Interviewer: The target, archaeal phosphoribosylformylglycinamidine synthase or possibly one domain of it, has a lone tryptophan on a strand in the binding site.

Its sequence is: MSTVEMVVGLKIPDGTALSAKQALREMGFAELGGLARYAYYSFDIEGDAGQFREKISDADILVNANKHTVSFEVPTEGTSVLVQDREKPIGLMNTLRERLGMKEIRGMDAGTLWVLSIEGNARKESARKMAEELLANVHYQRYTVM

The starting binder is: SEEEKEELIKRIMKYAFHALQDQETIQELLKLLKKSSGESSEAIIAEIEKYISSIKENLSQIEKDLEEILAL

Predicted complex (target, then binder):
């Protein structure tokens, strides 16, 4: 059993990420210099991770090769906030397993990975505040600052 | 006061952004629904209904905060 993480980004500028950055700066987070957004997926699989990475990168319900970038390495160049629903993505997992034949998937999570370029000290505390103030809806989501 | 108005505006910005995120999630779930069947479709529809409810709550909160601004 192994875990595979995948992040999916846009090839063109992300309008939602730009809107979030503008809102955070208007809320008083002047230290926020950059903000990127990725779809995040984590899979617990049986079998070969390399073969799975090849298969899942071709899954058209997650990746459109014309519009998306795919990476199996989580970005590390800034401070990150991973936002996830508390409820598991059962509908997505069942579709991958049953319609796309990916029965090796034994569990999965999904979310949004925000990568923040923060100026100054206490970058993780600033990221935590931005998650609380905007990036997460804490009524049904949890977030992790990395 | 101007401080109260500013706090209400920040809350409205938050609710509007959350509704935008919920709308994007519904769009992705609709794409998934086209490729699903049976019990998977029922689960996806239940998820869509959850996000619809979240949008309605956020819009209701926006209206409430706008009324509070007008009362200042």
């Amino acid at each position: 059993m192994s875990t595979v993480e995948m992040v999916v980004g846009l090839k063109i500028p992300d309008g939602t990420a730009l809107s979030a950055k503008q809102a955070l700066r208007e809320m008083g987070f002047a230290e926020l210099g950059g903000l990127a957004r990725y779809a995040y997926y984590s899979f617990d699989i049986e079998g070969d991770a390399g073969q799975f990475r090849e298969k899942i990168s071709d899954a058209d319900i997650l990746v459109n090769a014309n519009k998306h970038t795919v990476s199996f390495e989580v970005p590390t160049e800034g401070t990150s906030v991973l936002v996830q629903d508390r409820e598991k993505p059962i509908g997505l997992m069942n579709t991958l397993r049953e319609r796309l034949g990916m029965k090796e998937i034994r569990g999965m999570d999904a979310g949004t990975l925000w990568v923040l370029s923060i100026e100054g000290n206490a970058r993780k505390e600033s990221a935590r505040k931005m998650a609380e103030e905007l990036l997460a809806n804490v009524h049904y989501q949890r977030y992790t600052v990395m | 006061s101007e401080e109260e108005k500013e706090e209400l505006i920040k809350r409205i910005m938050k609710y509007a952004f959350h509704a935008l995120q919920d709308q994007e999630t519904i769009q992705e779930l609709l794409k998934l629904l086209k490729k699903s069947s049976g019990e998977s479709s029922e689960a996806i529809i239940a998820e869509i209904e959850k996000y619809i409810s979240s949008i309605k709550e956020n819009l209701s909160q926006i209206e409430k905060d706008l009324e509070e601004i007008l009362a200042l």

How do they meet?

Designer: Every structure and ranking here is a model's prediction, with no laboratory measurement behind it. The minibinder has two helices. From the first, F17 rests against that tryptophan, the target's W114, while H18 hydrogen-bonds to a target loop. The second reaches the target's D85 and Y140. Edited residues are always the binder's.

Interviewer: What do F17E, E24V, L32I and N58Q do?

Designer: The variant ranks worse. Glutamate at 17 gains a hydrogen bond to the target's S19 but leaves T16, A20 and W114, a patch probably better suited to a ring. Valine at 24 gives up a salt bridge to the target's R37.

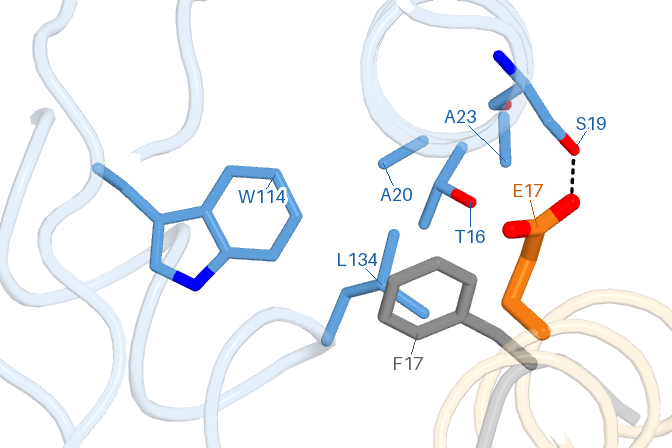
F17E near the target's S19 and W114, with the old side chain gray, the new one orange and target residues blue. Each close-up shows one of several predicted models, with close polar atoms joined by dashes; the description keeps to bonds found in a majority of the models.

Interviewer: And Q21K, L32E and K50R?

Designer: They come out far behind. Position 21 loses its hydrogen bond to the target's R37, and 50 its salt bridges to D85 and E87. Glutamate at 32 sets a charge against the target's hydrophobic I61 and L92, which may be costly.

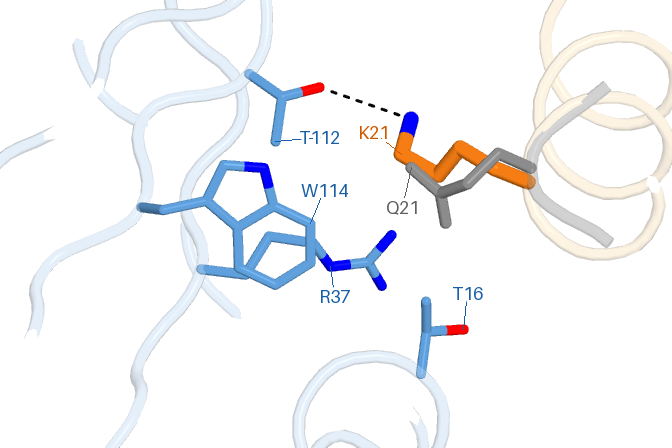
Q21K beside the target's R37 and W114.

Interviewer: What about K14R, K35R and A43H?

Designer: This variant ranks better and becomes the parent sequence. Where lysine only grazed the target, R14 lies against E133 and L134 and forms a salt bridge with E133. R35 keeps the bridge to the target's D60, and H43 newly reaches its I90. The added contacts plausibly help, though no edit is isolated.

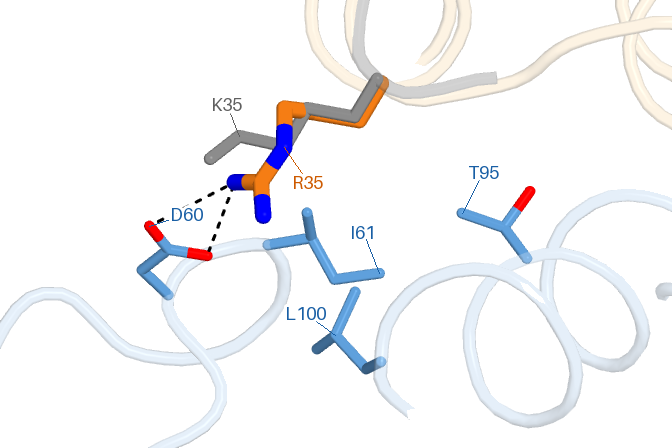
K35R with the target's D60 and I61.

Interviewer: K10L, R14Y and I44T?

Designer: Those rank worse. Leucine at 10 cannot make lysine's hydrogen bond to the target's M27 backbone, tyrosine at 14 keeps the packing without the salt bridge, and threonine at 44 hardly reaches the target's G91.

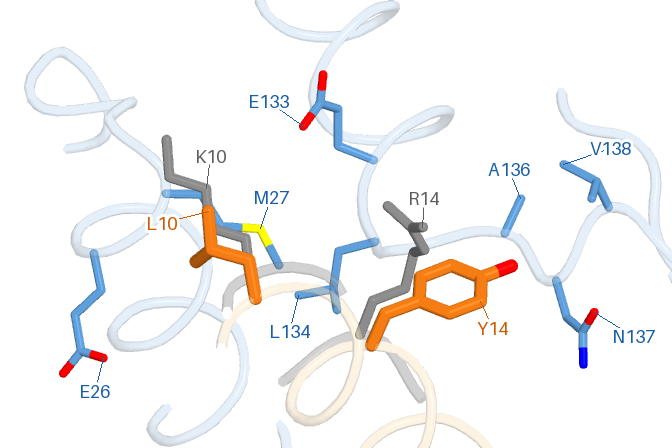
R14Y and K10L near the target's M27, E133 and L134.

Interviewer: How do F17L, L32M and Y51P fare?

Designer: Far worse, and the model cannot place the binder reliably, so there are no new contacts to read. The ring against the target's W114 is gone, and proline may disrupt the second helix.

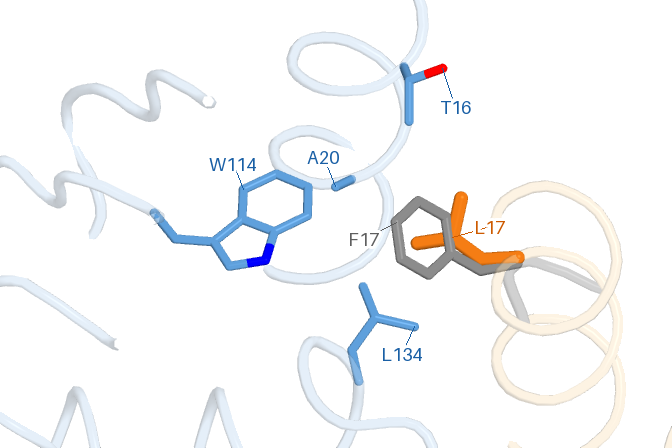
F17L among the target's T16, A20, W114 and L134.

Interviewer: Suppose F17L comes with Q21M, E24L and S54N.

Designer: That falls far behind too, again without a dependable pose. F17L is common to both variants, but this one also removes the charge that pairs with the target's R37.

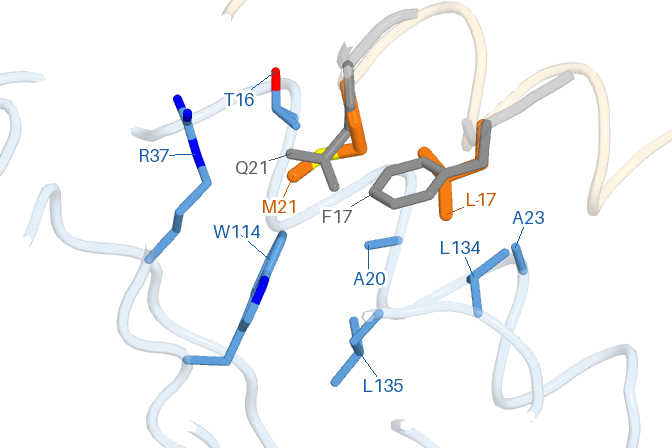
F17L and Q21M near the target's R37 and W114.

Interviewer: What happens with S37G and Y51K?

Designer: The pair comes out ahead and is carried forward. At 51, a hydrogen bond to the target's D85 becomes a salt bridge, while the binder's K50 lets go of that aspartate. Glycine in the loop loses serine's hydrogen bond to the target's R99. The new charge pairing may outweigh those losses.

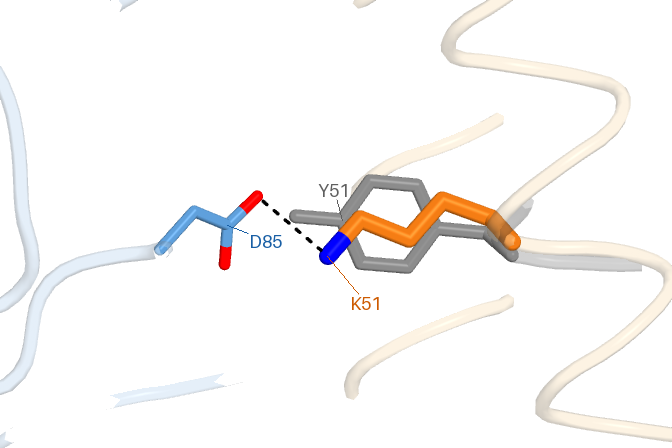
Y51K facing the target's D85.

Interviewer: R14N and K51L?

Designer: The variant ranks far worse, and the binder shifts position. N14 hydrogen-bonds to the target's backbone, but the salt bridges to E133 and D85 both vanish, and L51 finds no lasting partner. Those acids seem to favor positive neighbors.

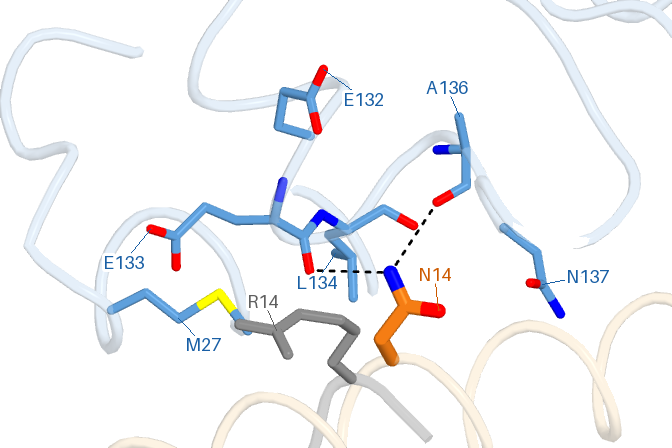
R14N by the target's E133, L134 and A136.

Interviewer: Take E24L, L32F, S36Y and H43K.

Designer: They land far behind the parent sequence. Y36 gains a hydrogen bond to the target's D60 and broad packing nearby, while F32 swaps the target's L92 for I61. But L24 forfeits its bonds to the target's T16 and R37, which may matter more.

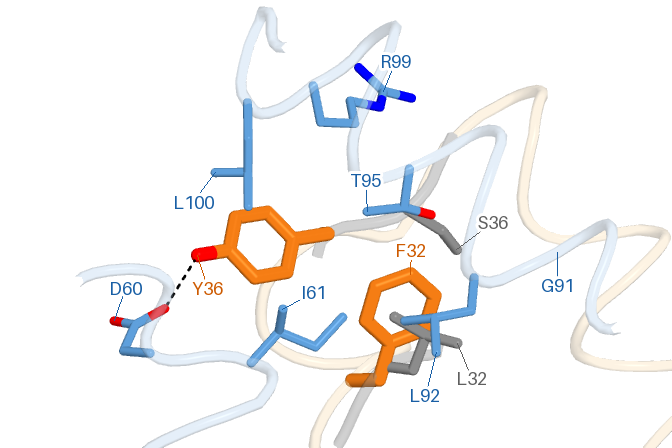
S36Y and L32F near the target's D60, I61 and T95.

Interviewer: And E24R with I44V?

Designer: It ranks worse. Valine still touches the target's G91 and arginine still hydrogen-bonds to its T16, but reversing the charge removes the bridge to R37, the likelier cause.

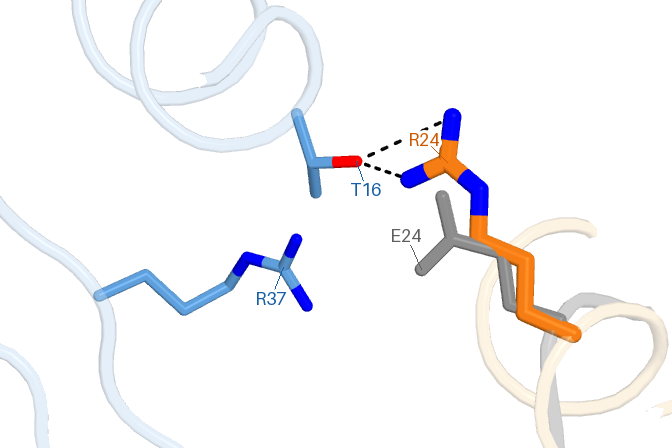
E24R beside the target's T16 and R37.

Interviewer: What of F17L with H18F?

Designer: Far behind, with no trustworthy placement. In the parent sequence, H18 hydrogen-bonds to the backbone of the target's L134 and A136. Phenylalanine lacks the ring nitrogens for that, and its neighbor changes too.

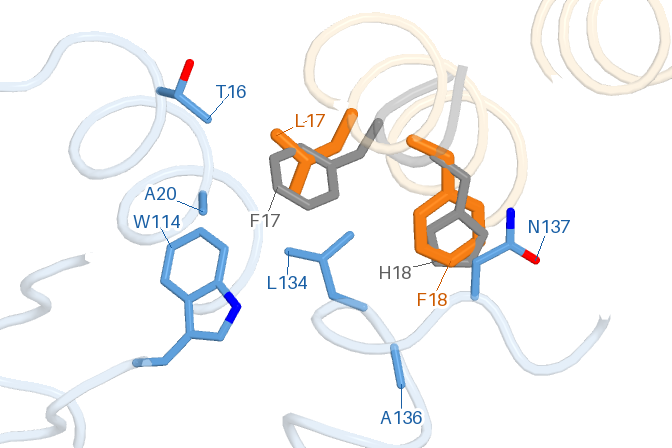
H18F and F17L near the target's W114, L134 and A136.

Interviewer: H18F, Q21S, L32F and S40N?

Designer: These rank far worse, and the pose is again uncertain. F17 is intact here, which suggests H18 matters in its own right, although the other edits could contribute.

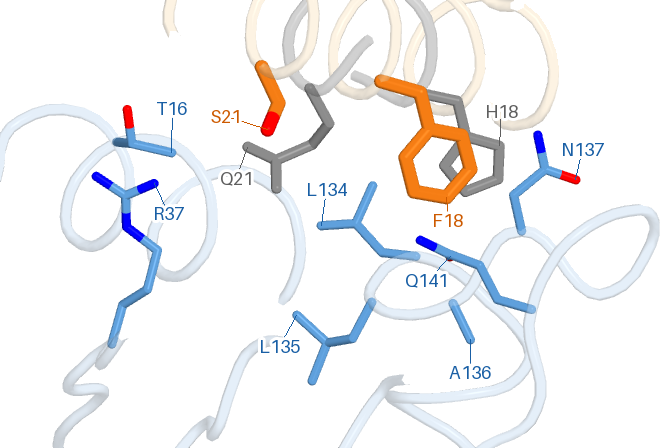
H18F and Q21S near the target's R37, A136 and N137.

Interviewer: How about F17H, L32F, S40N and K51Q?

Designer: The prediction puts them far behind and settles on no clear pose. Histidine is smaller and more polar than phenylalanine, perhaps a poor match for the target's W114 patch, and glutamine cannot form a salt bridge with its D85.

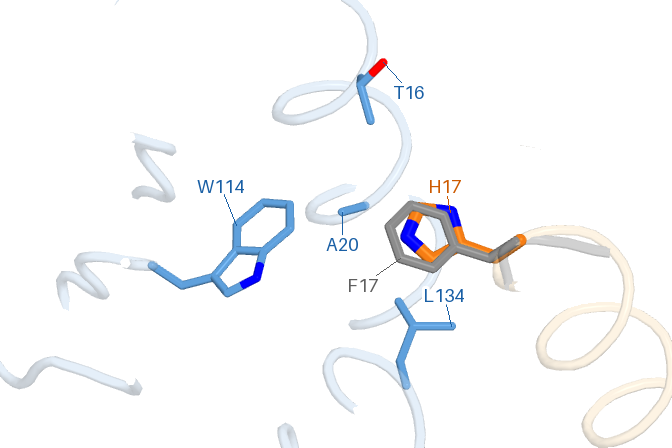
F17H near the target's W114, with the variant laid onto the earlier design's pose.

Interviewer: R14K, R35P and S54A?

Designer: That combination ranks worse. K14 touches the target's E133 without arginine's salt bridge or backbone hydrogen bond, so charge alone appears insufficient. Proline at 35 abandons the target's D60, I61 and R99, while A54 stays against its Y140.

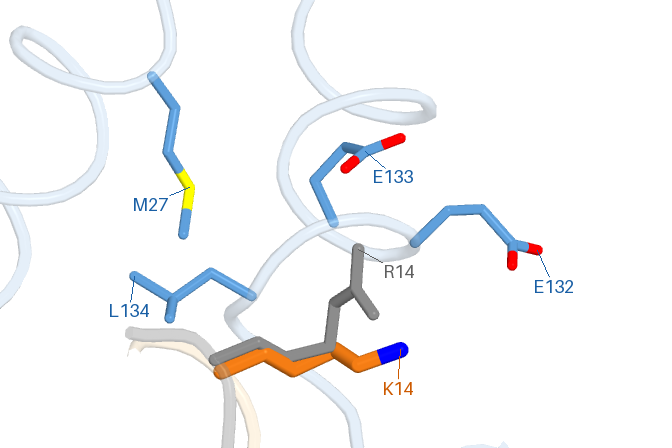
R14K beside the target's E133 and L134.

Interviewer: What comes of K10M, I44P and E47Y?

Designer: They come out far behind. Y47 replaces a like-charge approach to the target's D85 with a hydrogen bond, which looks helpful. However, M10 loses the hydrogen bond to the target's M27, and P44 leaves its G91 and may distort the binder's helix.

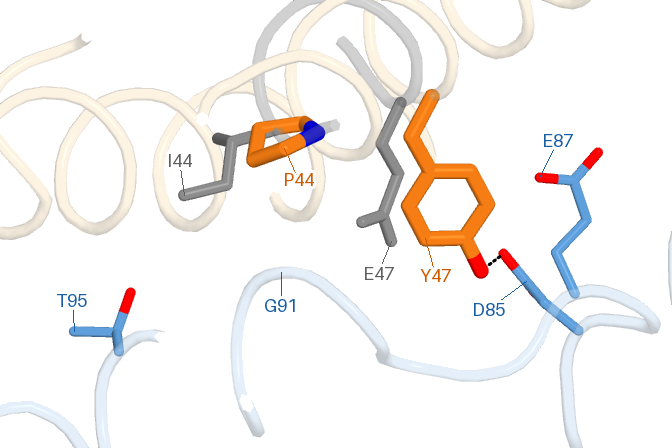
E47Y and I44P near the target's D85 and G91.

Interviewer: Q21I, S40A, E49R and S60A?

Designer: This one ranks better and becomes the parent sequence. A40 settles against the target's N94, which serine only brushed, and the binder's S36 and S54 gain hydrogen bonds to R99 and N137. I21 remains marginal, while 49 and 60 have no consistent target partner, so contacts explain the gain only partly.

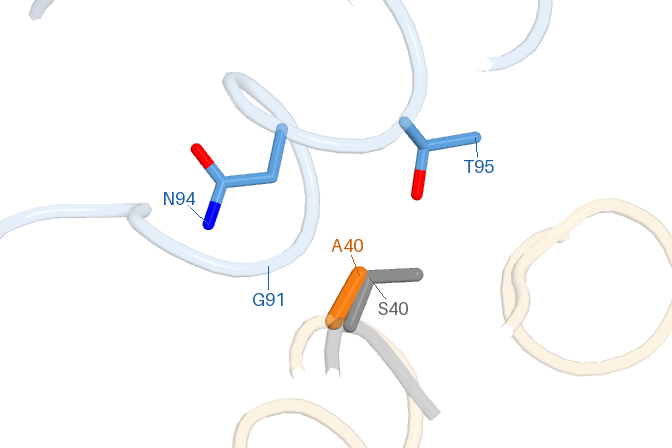
S40A by the target's G91, N94 and T95.

Interviewer: And M13F, L20H, E24F and R35F?

Designer: They rank far worse. H20 gains a hydrogen bond to the target's T16 and F35 packs more widely, but F13 loses the target's E26, and the salt bridges to its R37 and D60 disappear. Extra packing apparently cannot replace them.

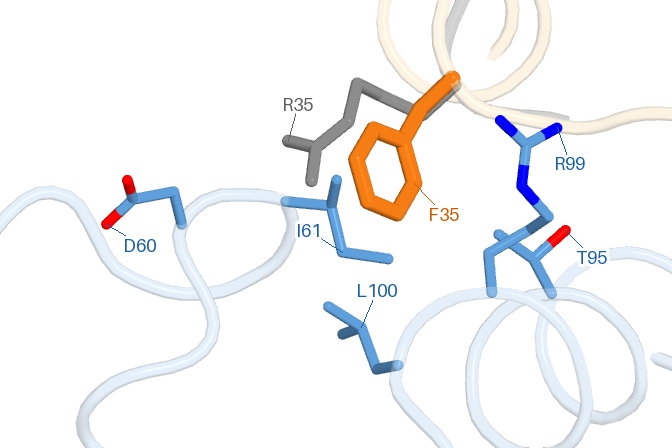
R35F among the target's D60, I61, R99 and L100.

Interviewer: Which design is best overall?

Designer: The one carrying K14R, Q21I, K35R, S37G, S40A, A43H, E49R, Y51K and S60A. It ranks far better than the start, with a confidently predicted interface.

Its sequence is: SEEEKEELIKRIMRYAFHALIDQETIQELLKLLKRSGGEASEHIIAEIRKKISSIKENLAQIEKDLEEILAL

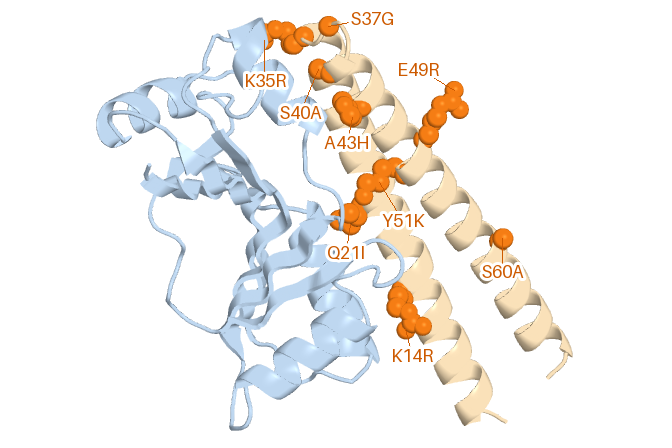
The final complex, target pale blue and binder pale orange, with side chains that differ from the start as orange spheres.

Interviewer: So what does this target want from a binder?

Designer: Edits always come in groups, so each preference is an inference. The predictions favor phenylalanine at 17 against the target's W114 patch, histidine at 18 bonding to its loop backbone, and leucine at 32 on its L92 and T95. Around these they favor complementary charges: the binder's R14 with the target's E133, E24 with R37, R35 with D60, and K51 with D85. The binder's K10, A40, H43 and I44 add supporting contacts. They disfavor prolines in the helices, replacing F17 or H18, and trading salt bridges for hydrophobic bulk.